The target is a HigA family addiction module antidote protein from an unclassified Methylobacterium.

Target sequence: MPIMSYRLQNPGHPGGYVLRNVIEPRDLTVMDAASLLDVPRQALFDFLNEKVPLTAELAFRIETVFGIEMETLMDMQTQFDIAEARKQFQPLRTELAAKARAPMPGSAQQPADIPMRTVVRRSSALA

Starting antibody Fv: VH: EVQLQQSGAELVKPGASVKLSCKASGYTFTKAFTYWVKQRPGQGPEWIGEILPSYDHIKFNEKFKSKATLTVDKSSSTAYIQLSSLTSEDSAVYYCSSVRRDRKDGTVDEYWGQGTTLTVSS VL: DVVMTQTPKFLLVSAGDRVTITCKASQSVDKLVAWYQQKPGQSPKLLIYYASSRYTGVPDRFTGSGYGTDFTFTISAVQAEDLAVYFCQQLDSAPYTFGGGTKLEIK

In silico complex, binder last:
Amino acid sequence: MPIMSYRLQNPGHPGGYVLRNVIEPRDLTVMDAASLLDVPRQALFDFLNEKVPLTAELAFRIETVFGIEMETLMDMQTQFDIAEARKQFQPLRTELAAKARAPMPGSAQQPADIPMRTVVRRSSALA
Amino acid sequence: EVQLQQSGAELVKPGASVKLSCKASGYTFTKAFTYWVKQRPGQGPEWIGEILPSYDHIKFNEKFKSKATLTVDKSSSTAYIQLSSLTSEDSAVYYCSSVRRDRKDGTVDEYWGQGTTLTVSS
Amino acid sequence: DVVMTQTPKFLLVSAGDRVTITCKASQSVDKLVAWYQQKPGQSPKLLIYYASSRYTGVPDRFTGSGYGTDFTFTISAVQAEDLAVYFCQQLDSAPYTFGGGTKLEIK
């Protein structure tokens, strides 16, 4: 049976990416890589096993030693965090969605057919 | 056979500098860490620092950062430690050590030189 | 720096005795502890790595255990040839510090 929907819809943690695409191709052990990055070996092991999030400092060290762009690694962590947050806070969706339909105080009128997605989409465009 | 052959004993005066060597054979020198360790009589060893030639990587114990300089000669598979501004506190046995970890089966290979005795005497 | 506090500093025992040496780390080092034997006039020899794995050729009477901050090294039945100084070392965070050593003497 395929595991497609889980893998395709669940952005990977940057730890696994760094292990498979940065450390392993260089024939490095995790202990050797931690020495090169000047970090505790336990800390690097925890990151590569996806037990802790990427820090900006570790991303900088990886970019400096191995040449993988810091932005790439931090973007992976951000996408992973977003996916995990959506899973974690799914139970709040019904309550919070109800508040998004409430009329604006003091507004002359609110169009009755404004979709919830249109409201959310417009607020995200201000990023 | 893996071997780490260190240079002979040194007797030097305070204020001088000395350069100790560690010649490696039987493994790929540039792909292994070489550690340097200081041991005074009756005391536990102190880790001075490490070098990994293939990455131009050098790291020091902060205690030794202004005292020791680590270099290599890749063509002769030889590591060096230079100690400057010598005092009696620098009198010790100095060891080089090589540690290789097999990535596939996790086994460890660790080798030590025989040590070089440095005596700083006025 | 991670401080490795090794006890005892000295042991005088009889052949066949069980010896226990401990090291406490000032912060967690996971399983990243090695144990060494240093006989008089020799360089250190690795006995145990990753807290409990015996190095190649090391007799079964030498064992190690521990995780985090508390580590134990045991010789189950001491032999005359085990006269040495024993050291722990943490290998988690540079500088990779050693314990102060335990001198083992045999009657």

The site combines helical residues, including Glu24, Met31, Asp32, Ser35, Leu36, Arg41, Gln42, Val65 and Phe66, with the loop residues Asp27, Leu28, Thr29 and Asp38. Antibody residues are marked VH or VL and numbered sequentially along each chain; unmarked residues are the target's.

Every structure and binding outcome here is a computer prediction, not a measurement. Each trial mutates the reference, the best design so far, and is compared with it.

## Trial 1

Can you tell me whether VL p.Asp92Tyr improves affinity?

Prediction: No, affinity drops sharply. In CDR-L3, VL Asp92 hydrogen-bonds to the backbone of Arg41 and Gln42. The variant cannot be placed reliably, perhaps because a bulky, neutral ring suits this polar spot poorly.

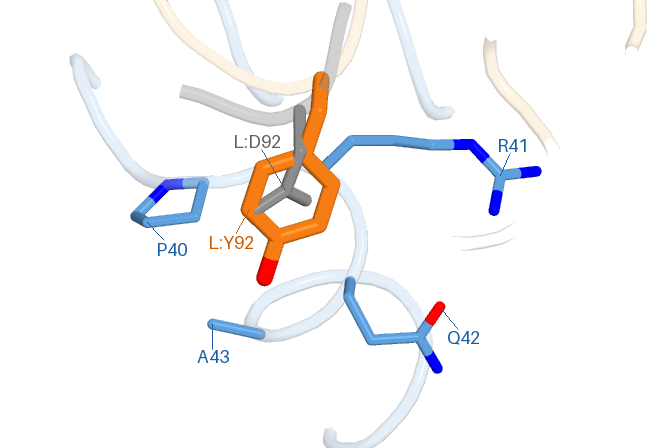
VL p.Asp92Tyr near Arg41 and Gln42, with the old side chain gray, the new one orange and target residues blue. The close-ups each come from a single predicted structure, whose polar contacts are dashed; the description keeps to bonds found in a majority of the models.

## Trial 2

Should VH p.Leu52Arg be considered a gain-of-binding variant?

Prediction: No, it loses binding. VH Leu52 in CDR-H2 rests against Leu36, and a charge probably spoils this hydrophobic pairing, though the new arrangement is uncertain.

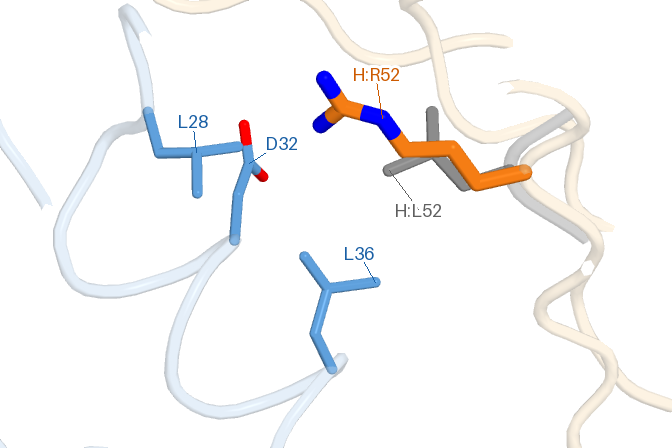
VH p.Leu52Arg with Leu28, Asp32 and Leu36.

## Trial 3

Does VH p.Phe33Asp with VH p.Tyr35Lys improve complementarity?

Prediction: No, binding worsens greatly. In CDR-H1, VH Phe33 covers Asp32 and Ser35, while VH Tyr35 grazes Arg41. No dependable complex emerges. Each mutation would put like charges together, so either could be responsible.

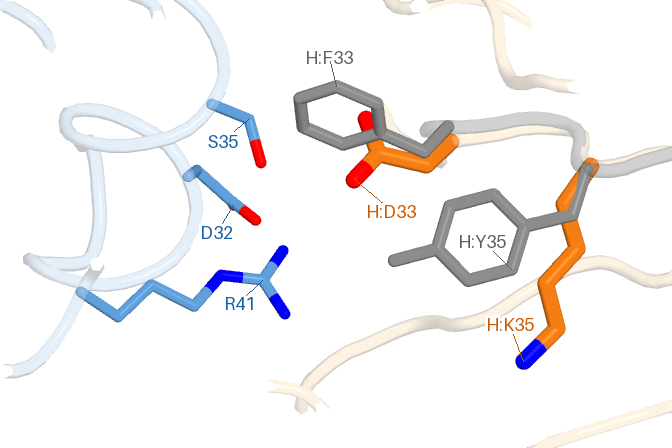
VH p.Phe33Asp and p.Tyr35Lys overlaid on the reference pose, with Asp32, Ser35 and Arg41.

## Trial 4

If we make VH p.Glu50Gln and VH p.His57Trp, do we lose affinity?

Prediction: Yes, affinity falls steeply. In CDR-H2, VH Glu50 brushes Ser35 and VH His57 lies against Leu36. Lost charge or added bulk might matter, but the variant's placement is too uncertain to say.

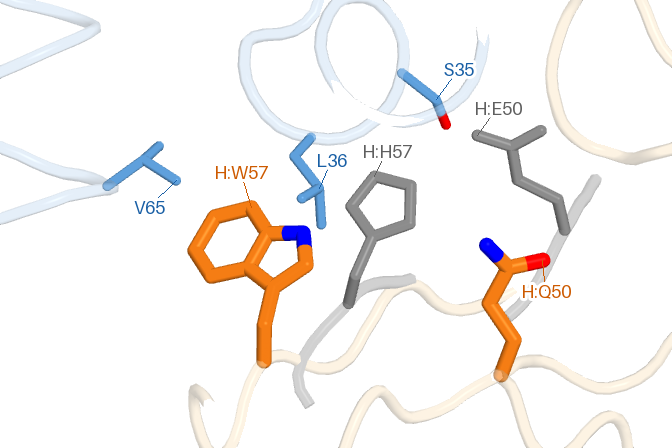
VH p.Glu50Gln and p.His57Trp with Ser35, Leu36 and Val65.

## Trial 5

Would VH p.His57Trp with VH p.Arg101Val make a stronger or a weaker candidate?

Prediction: Much weaker, it seems, with no trustworthy pose. VH Arg101 in CDR-H3 touches Met31 and, despite nearby Arg41, forms a salt bridge with Asp32. Valine cannot keep that bridge, although the tryptophan beside Leu36 is also suspect.

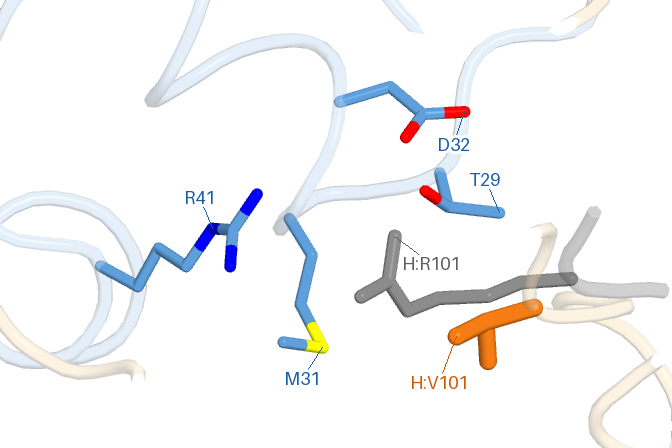
VH p.Arg101Val overlaid on the reference pose, with Met31, Asp32 and Arg41.

## Trial 6

Where does VH p.Arg103Asn with VL p.Val29Leu belong: stronger binder, weaker binder, or no change?

Prediction: Essentially no change. VH Arg103 in CDR-H3 stretches across Glu24, Asp27, Leu28 and Thr29. Asparagine keeps Thr29 and hydrogen-bonds to the Leu28 backbone, possibly compensating for its shorter reach. VL position 29 skims Gln42 either way. The starting design remains the reference.

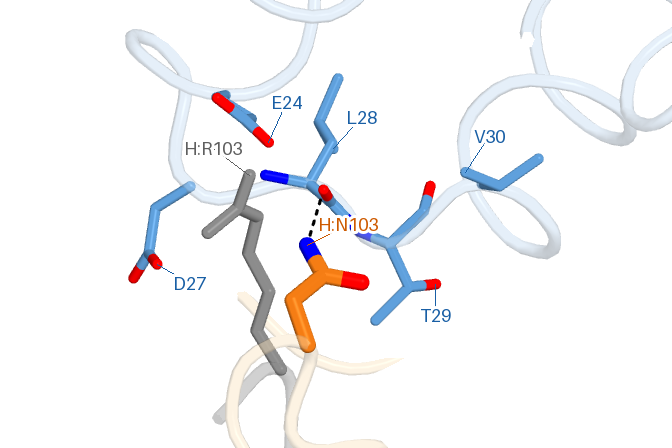
VH p.Arg103Asn with Glu24, Asp27, Leu28 and Thr29.

## Trial 7

Can you say whether VH p.His57Asn with VH p.Arg101Gln improves affinity?

Prediction: No, affinity drops sharply, and the binding mode is unresolved. Glutamine cannot form the Asp32 salt bridge, and asparagine offers Leu36 less surface. Again, the two effects cannot be separated.

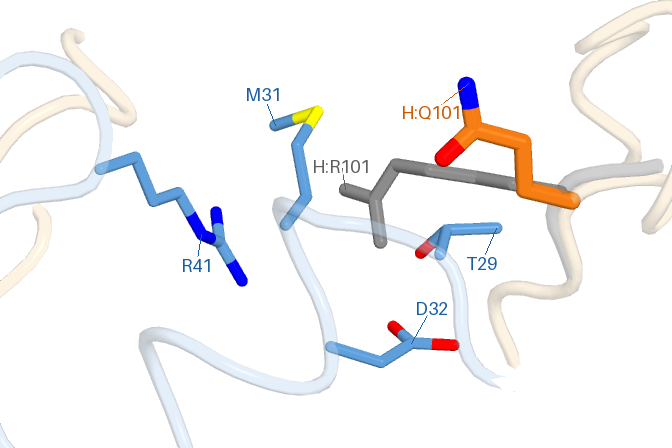
VH p.Arg101Gln overlaid on the reference pose, with Met31, Asp32 and Arg41.

## Trial 8

Does VH p.Arg103Gly count as a gain-of-binding variant?

Prediction: No, it loses binding. The contacts with Glu24 and the Asp27 to Thr29 loop disappear. Glycine has no side chain to pack there and may also loosen CDR-H3.

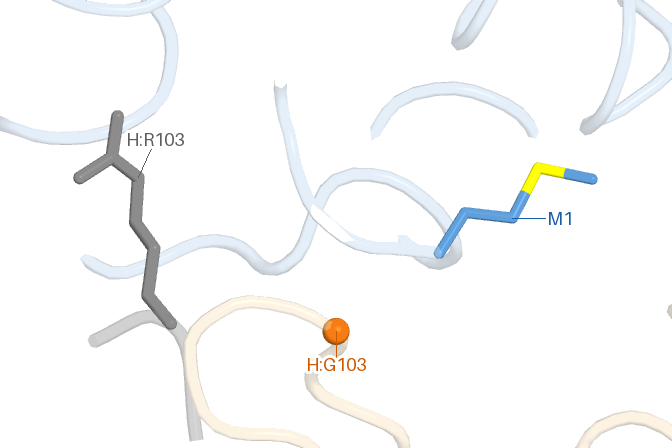
VH p.Arg103Gly near Met1, with the reference overlaid on the new pose.

## Trial 9

Does VH p.Lys59His improve complementarity at the interface?

Prediction: No, binding worsens greatly, leaving no credible pose. VH Lys59 in CDR-H2 forms a salt bridge with Asp38. Histidine is shorter and mostly uncharged, so this single mutation suggests that the bridge matters.

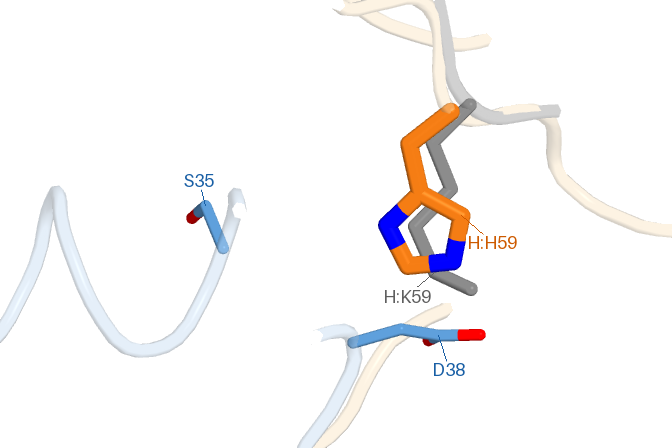
VH p.Lys59His overlaid on the reference pose, with Ser35 and Asp38.

## Trial 10

If we make VL p.Val29Pro and VL p.Tyr96Arg, do we lose affinity?

Prediction: No, affinity is roughly kept. In CDR-L3, arginine preserves the tyrosine's hydrogen bond to Ser35 but not its packing against Arg41. Proline gives up a faint Gln42 contact. Meanwhile, VL Asp30 pairs with Arg41 and VH Tyr55 reaches Phe66, perhaps offsetting the losses. Neither mutation is retained.

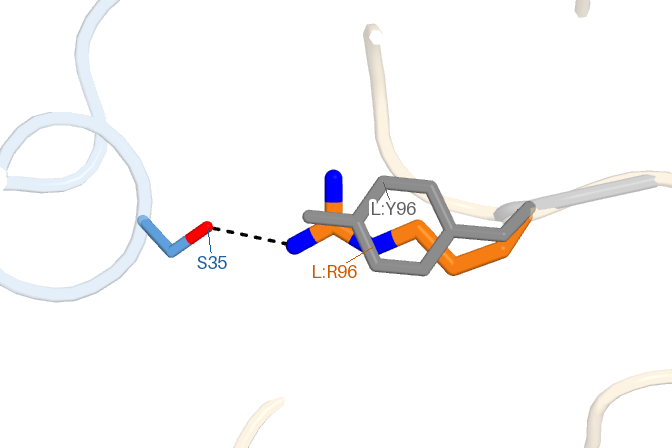
VL p.Tyr96Arg near Ser35, with the reference overlaid on the new pose.

## Trial 11

Would VH p.Phe33Asn with VL p.Asp30Asn be a stronger or a weaker candidate?

Prediction: Far weaker, it seems, and its position is unclear. The ring over Asp32 and Ser35 goes, as does a CDR-L1 charge beside Gln42. Either loss could matter.

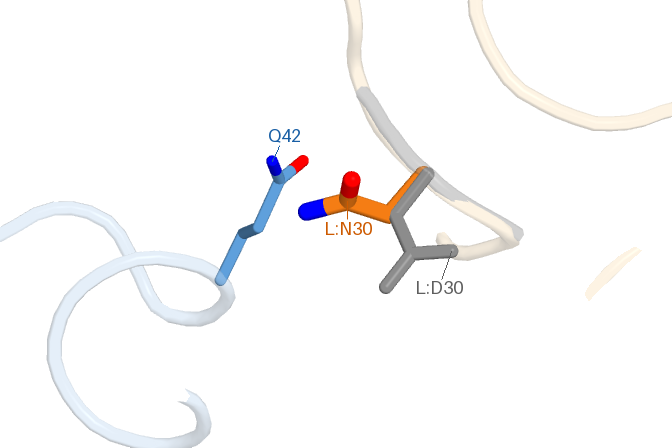
VL p.Asp30Asn overlaid on the reference pose, with Gln42.

## Trial 12

Sort VH p.Asp105Arg with VH p.Asp109Glu: stronger binder, weaker binder, or no change?

Prediction: A much weaker binder, without a reliable pose. Neither CDR-H3 aspartate touches the target consistently, so contacts do not explain this. The loop's shape may be disturbed.

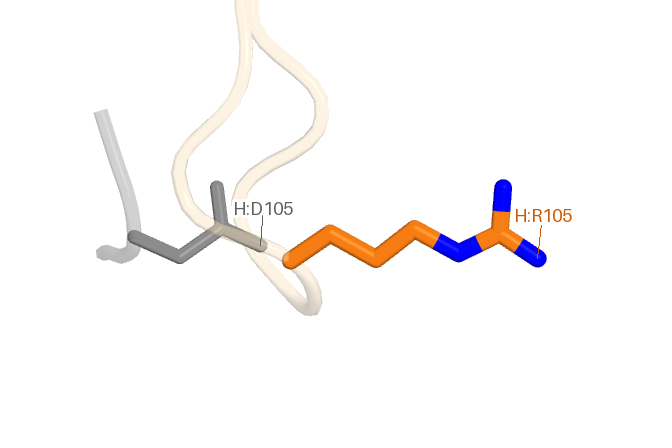
VH p.Asp105Arg overlaid on the reference pose, with no target residue close enough to show.

## Trial 13

Can you tell me whether VH p.Asp105Arg with VL p.Lys31Asp improves affinity?

Prediction: Yes, affinity improves. Neither position makes lasting target contact before or after, so the effect looks indirect. VL Asp30 trades Gln42 for a salt bridge with Arg41, VH Tyr55 moves from Leu28 to Phe66, and VH Arg101 no longer crowds Arg41, though VH Asp102 approaches the like-charged Asp27.

Similar shifts bring no predicted gain in trial 10, so they are an incomplete explanation. VH Arg105 is evidently tolerable here, casting suspicion on its partner in trial 12. Both mutations enter the reference.

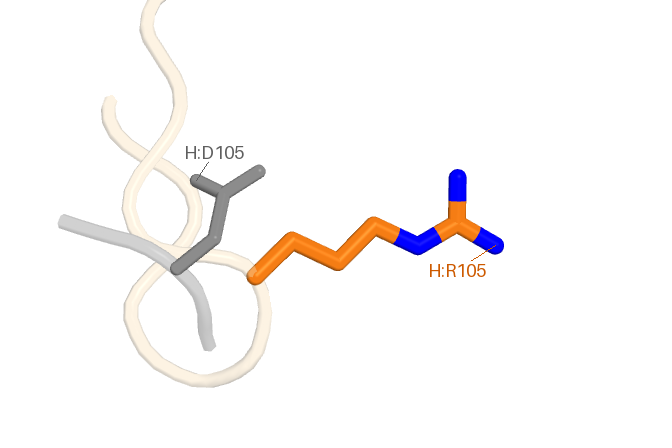
VH p.Asp105Arg, with no target residue close enough to show.

## Trial 14

Should VH p.Phe33Trp with VH p.Arg103Ala be considered a gain-of-binding variant?

Prediction: Yes, it gains binding. In this reference, VH Phe33 packs only against Asp32. Tryptophan spans Asp32, Ser35 and Leu36 and hydrogen-bonds to Asp32, which its ring NH makes possible. Alanine surrenders the Leu28 contact and a salt bridge with Glu24, but keeps Thr29 and makes a backbone hydrogen bond to Asp27. Credit cannot be divided, and both are carried forward.

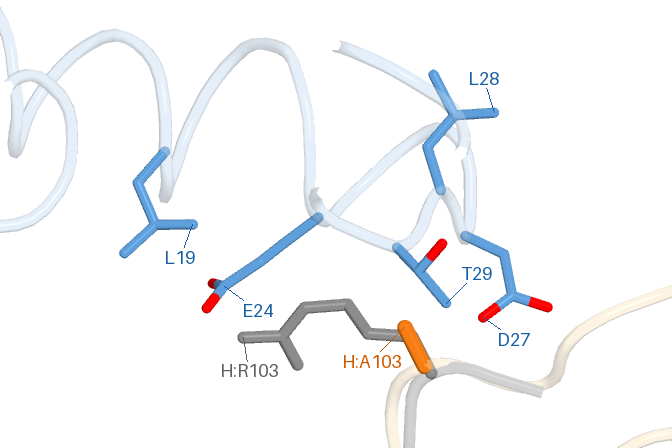
VH p.Arg103Ala with Glu24, Asp27, Leu28 and Thr29.

## Trial 15

Does VH p.Ala103Ser with VL p.Tyr50Arg improve complementarity?

Prediction: No, binding worsens. Serine still meets Thr29, but the backbone bond to Asp27 is gone. In CDR-L2, arginine loses the tyrosine's light touch on Thr29. Either may weaken the hold on this loop.

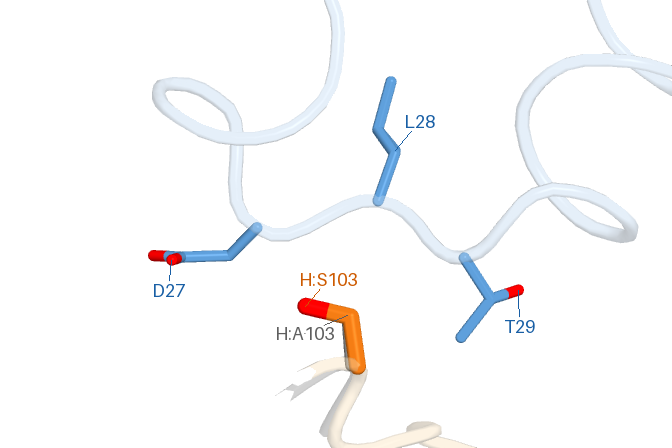
VH p.Ala103Ser with Asp27, Leu28 and Thr29.

## Trial 16

If we make VH p.Asp102His, do we lose affinity?

Prediction: No, we gain it. VH Asp102 sits near Asp27, acid against acid. Histidine only grazes that residue, so relief of repulsion is the likely benefit. VH Ala103 now also packs against Asp27 and Leu28, and VH Tyr55 reaches Val65. This becomes the reference.

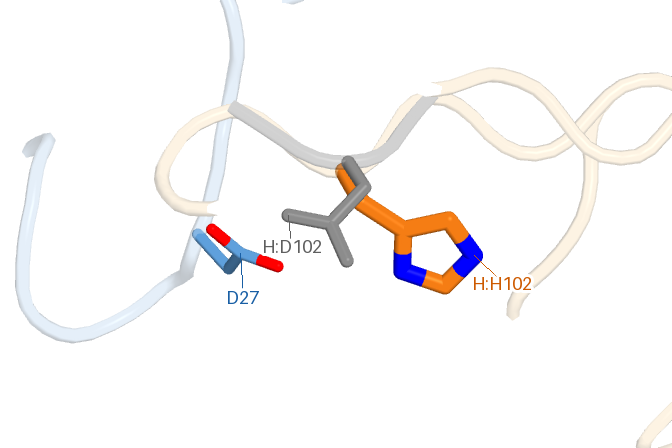
VH p.Asp102His with Asp27.

## Trial 17

Would VH p.Ala103Arg with VH p.Val108Ile be a stronger or a weaker candidate?

Prediction: Neither; it seems equivalent. Arginine restores the Glu24 salt bridge and keeps the loop contacts, while VH Tyr55 loses Val65. VH position 108 stays off the target. The bridge thus appears dispensable, and the reference stands.

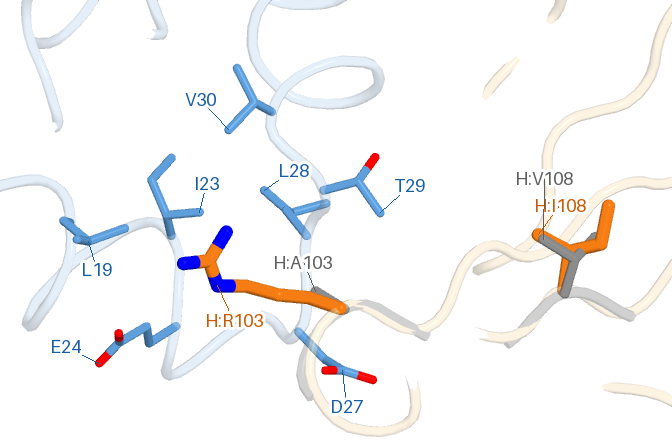
VH p.Ala103Arg and p.Val108Ile with Glu24, Asp27, Leu28 and Thr29.

## What the target favors

The best design comes from trial 16 and carries VH p.Phe33Trp, p.Asp102His, p.Ala103 in place of arginine and p.Asp105Arg, plus VL p.Lys31Asp. It is predicted to bind far better than the start, with a confidently modelled interface.

Final sequence: VH: EVQLQQSGAELVKPGASVKLSCKASGYTFTKAWTYWVKQRPGQGPEWIGEILPSYDHIKFNEKFKSKATLTVDKSSSTAYIQLSSLTSEDSAVYYCSSVRRHAKRGTVDEYWGQGTTLTVSS VL: DVVMTQTPKFLLVSAGDRVTITCKASQSVDDLVAWYQQKPGQSPKLLIYYASSRYTGVPDRFTGSGYGTDFTFTISAVQAEDLAVYFCQQLDSAPYTFGGGTKLEIK

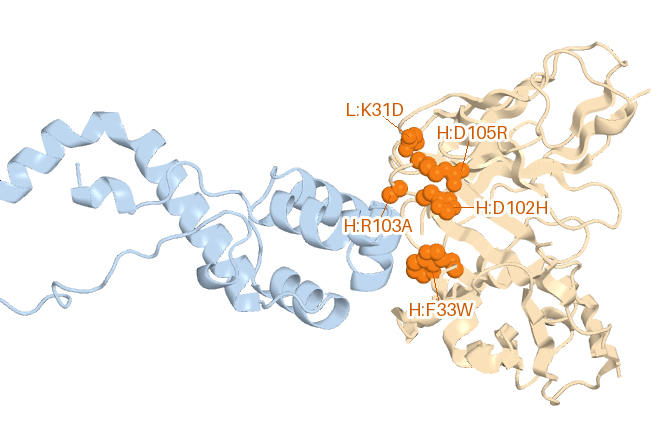
The final complex, with the target pale blue, the binder pale orange and side chains that differ from the start as orange spheres.

The predictions favor matched charges: VH Lys59 with Asp38, VH Arg101 with Asp32, and VL Asp30 and VL Asp92 with Arg41. Of these, only VH Lys59 and VL Asp92 are tested alone. They also favor a large aromatic at VH 33, hydrophobic packing from VH Leu52, VH Tyr55 and VH His57 around Leu36, and a hydrogen-bond donor at VL 96 for Ser35.

Along Asp27 to Thr29, VH 103 appears to need backbone hydrogen bonding and some packing more than a charge; alanine and arginine both serve. The predictions argue against glycine there, an acid at VH 102, arginine at VH 52, histidine at VH 59 and tyrosine at VL 92.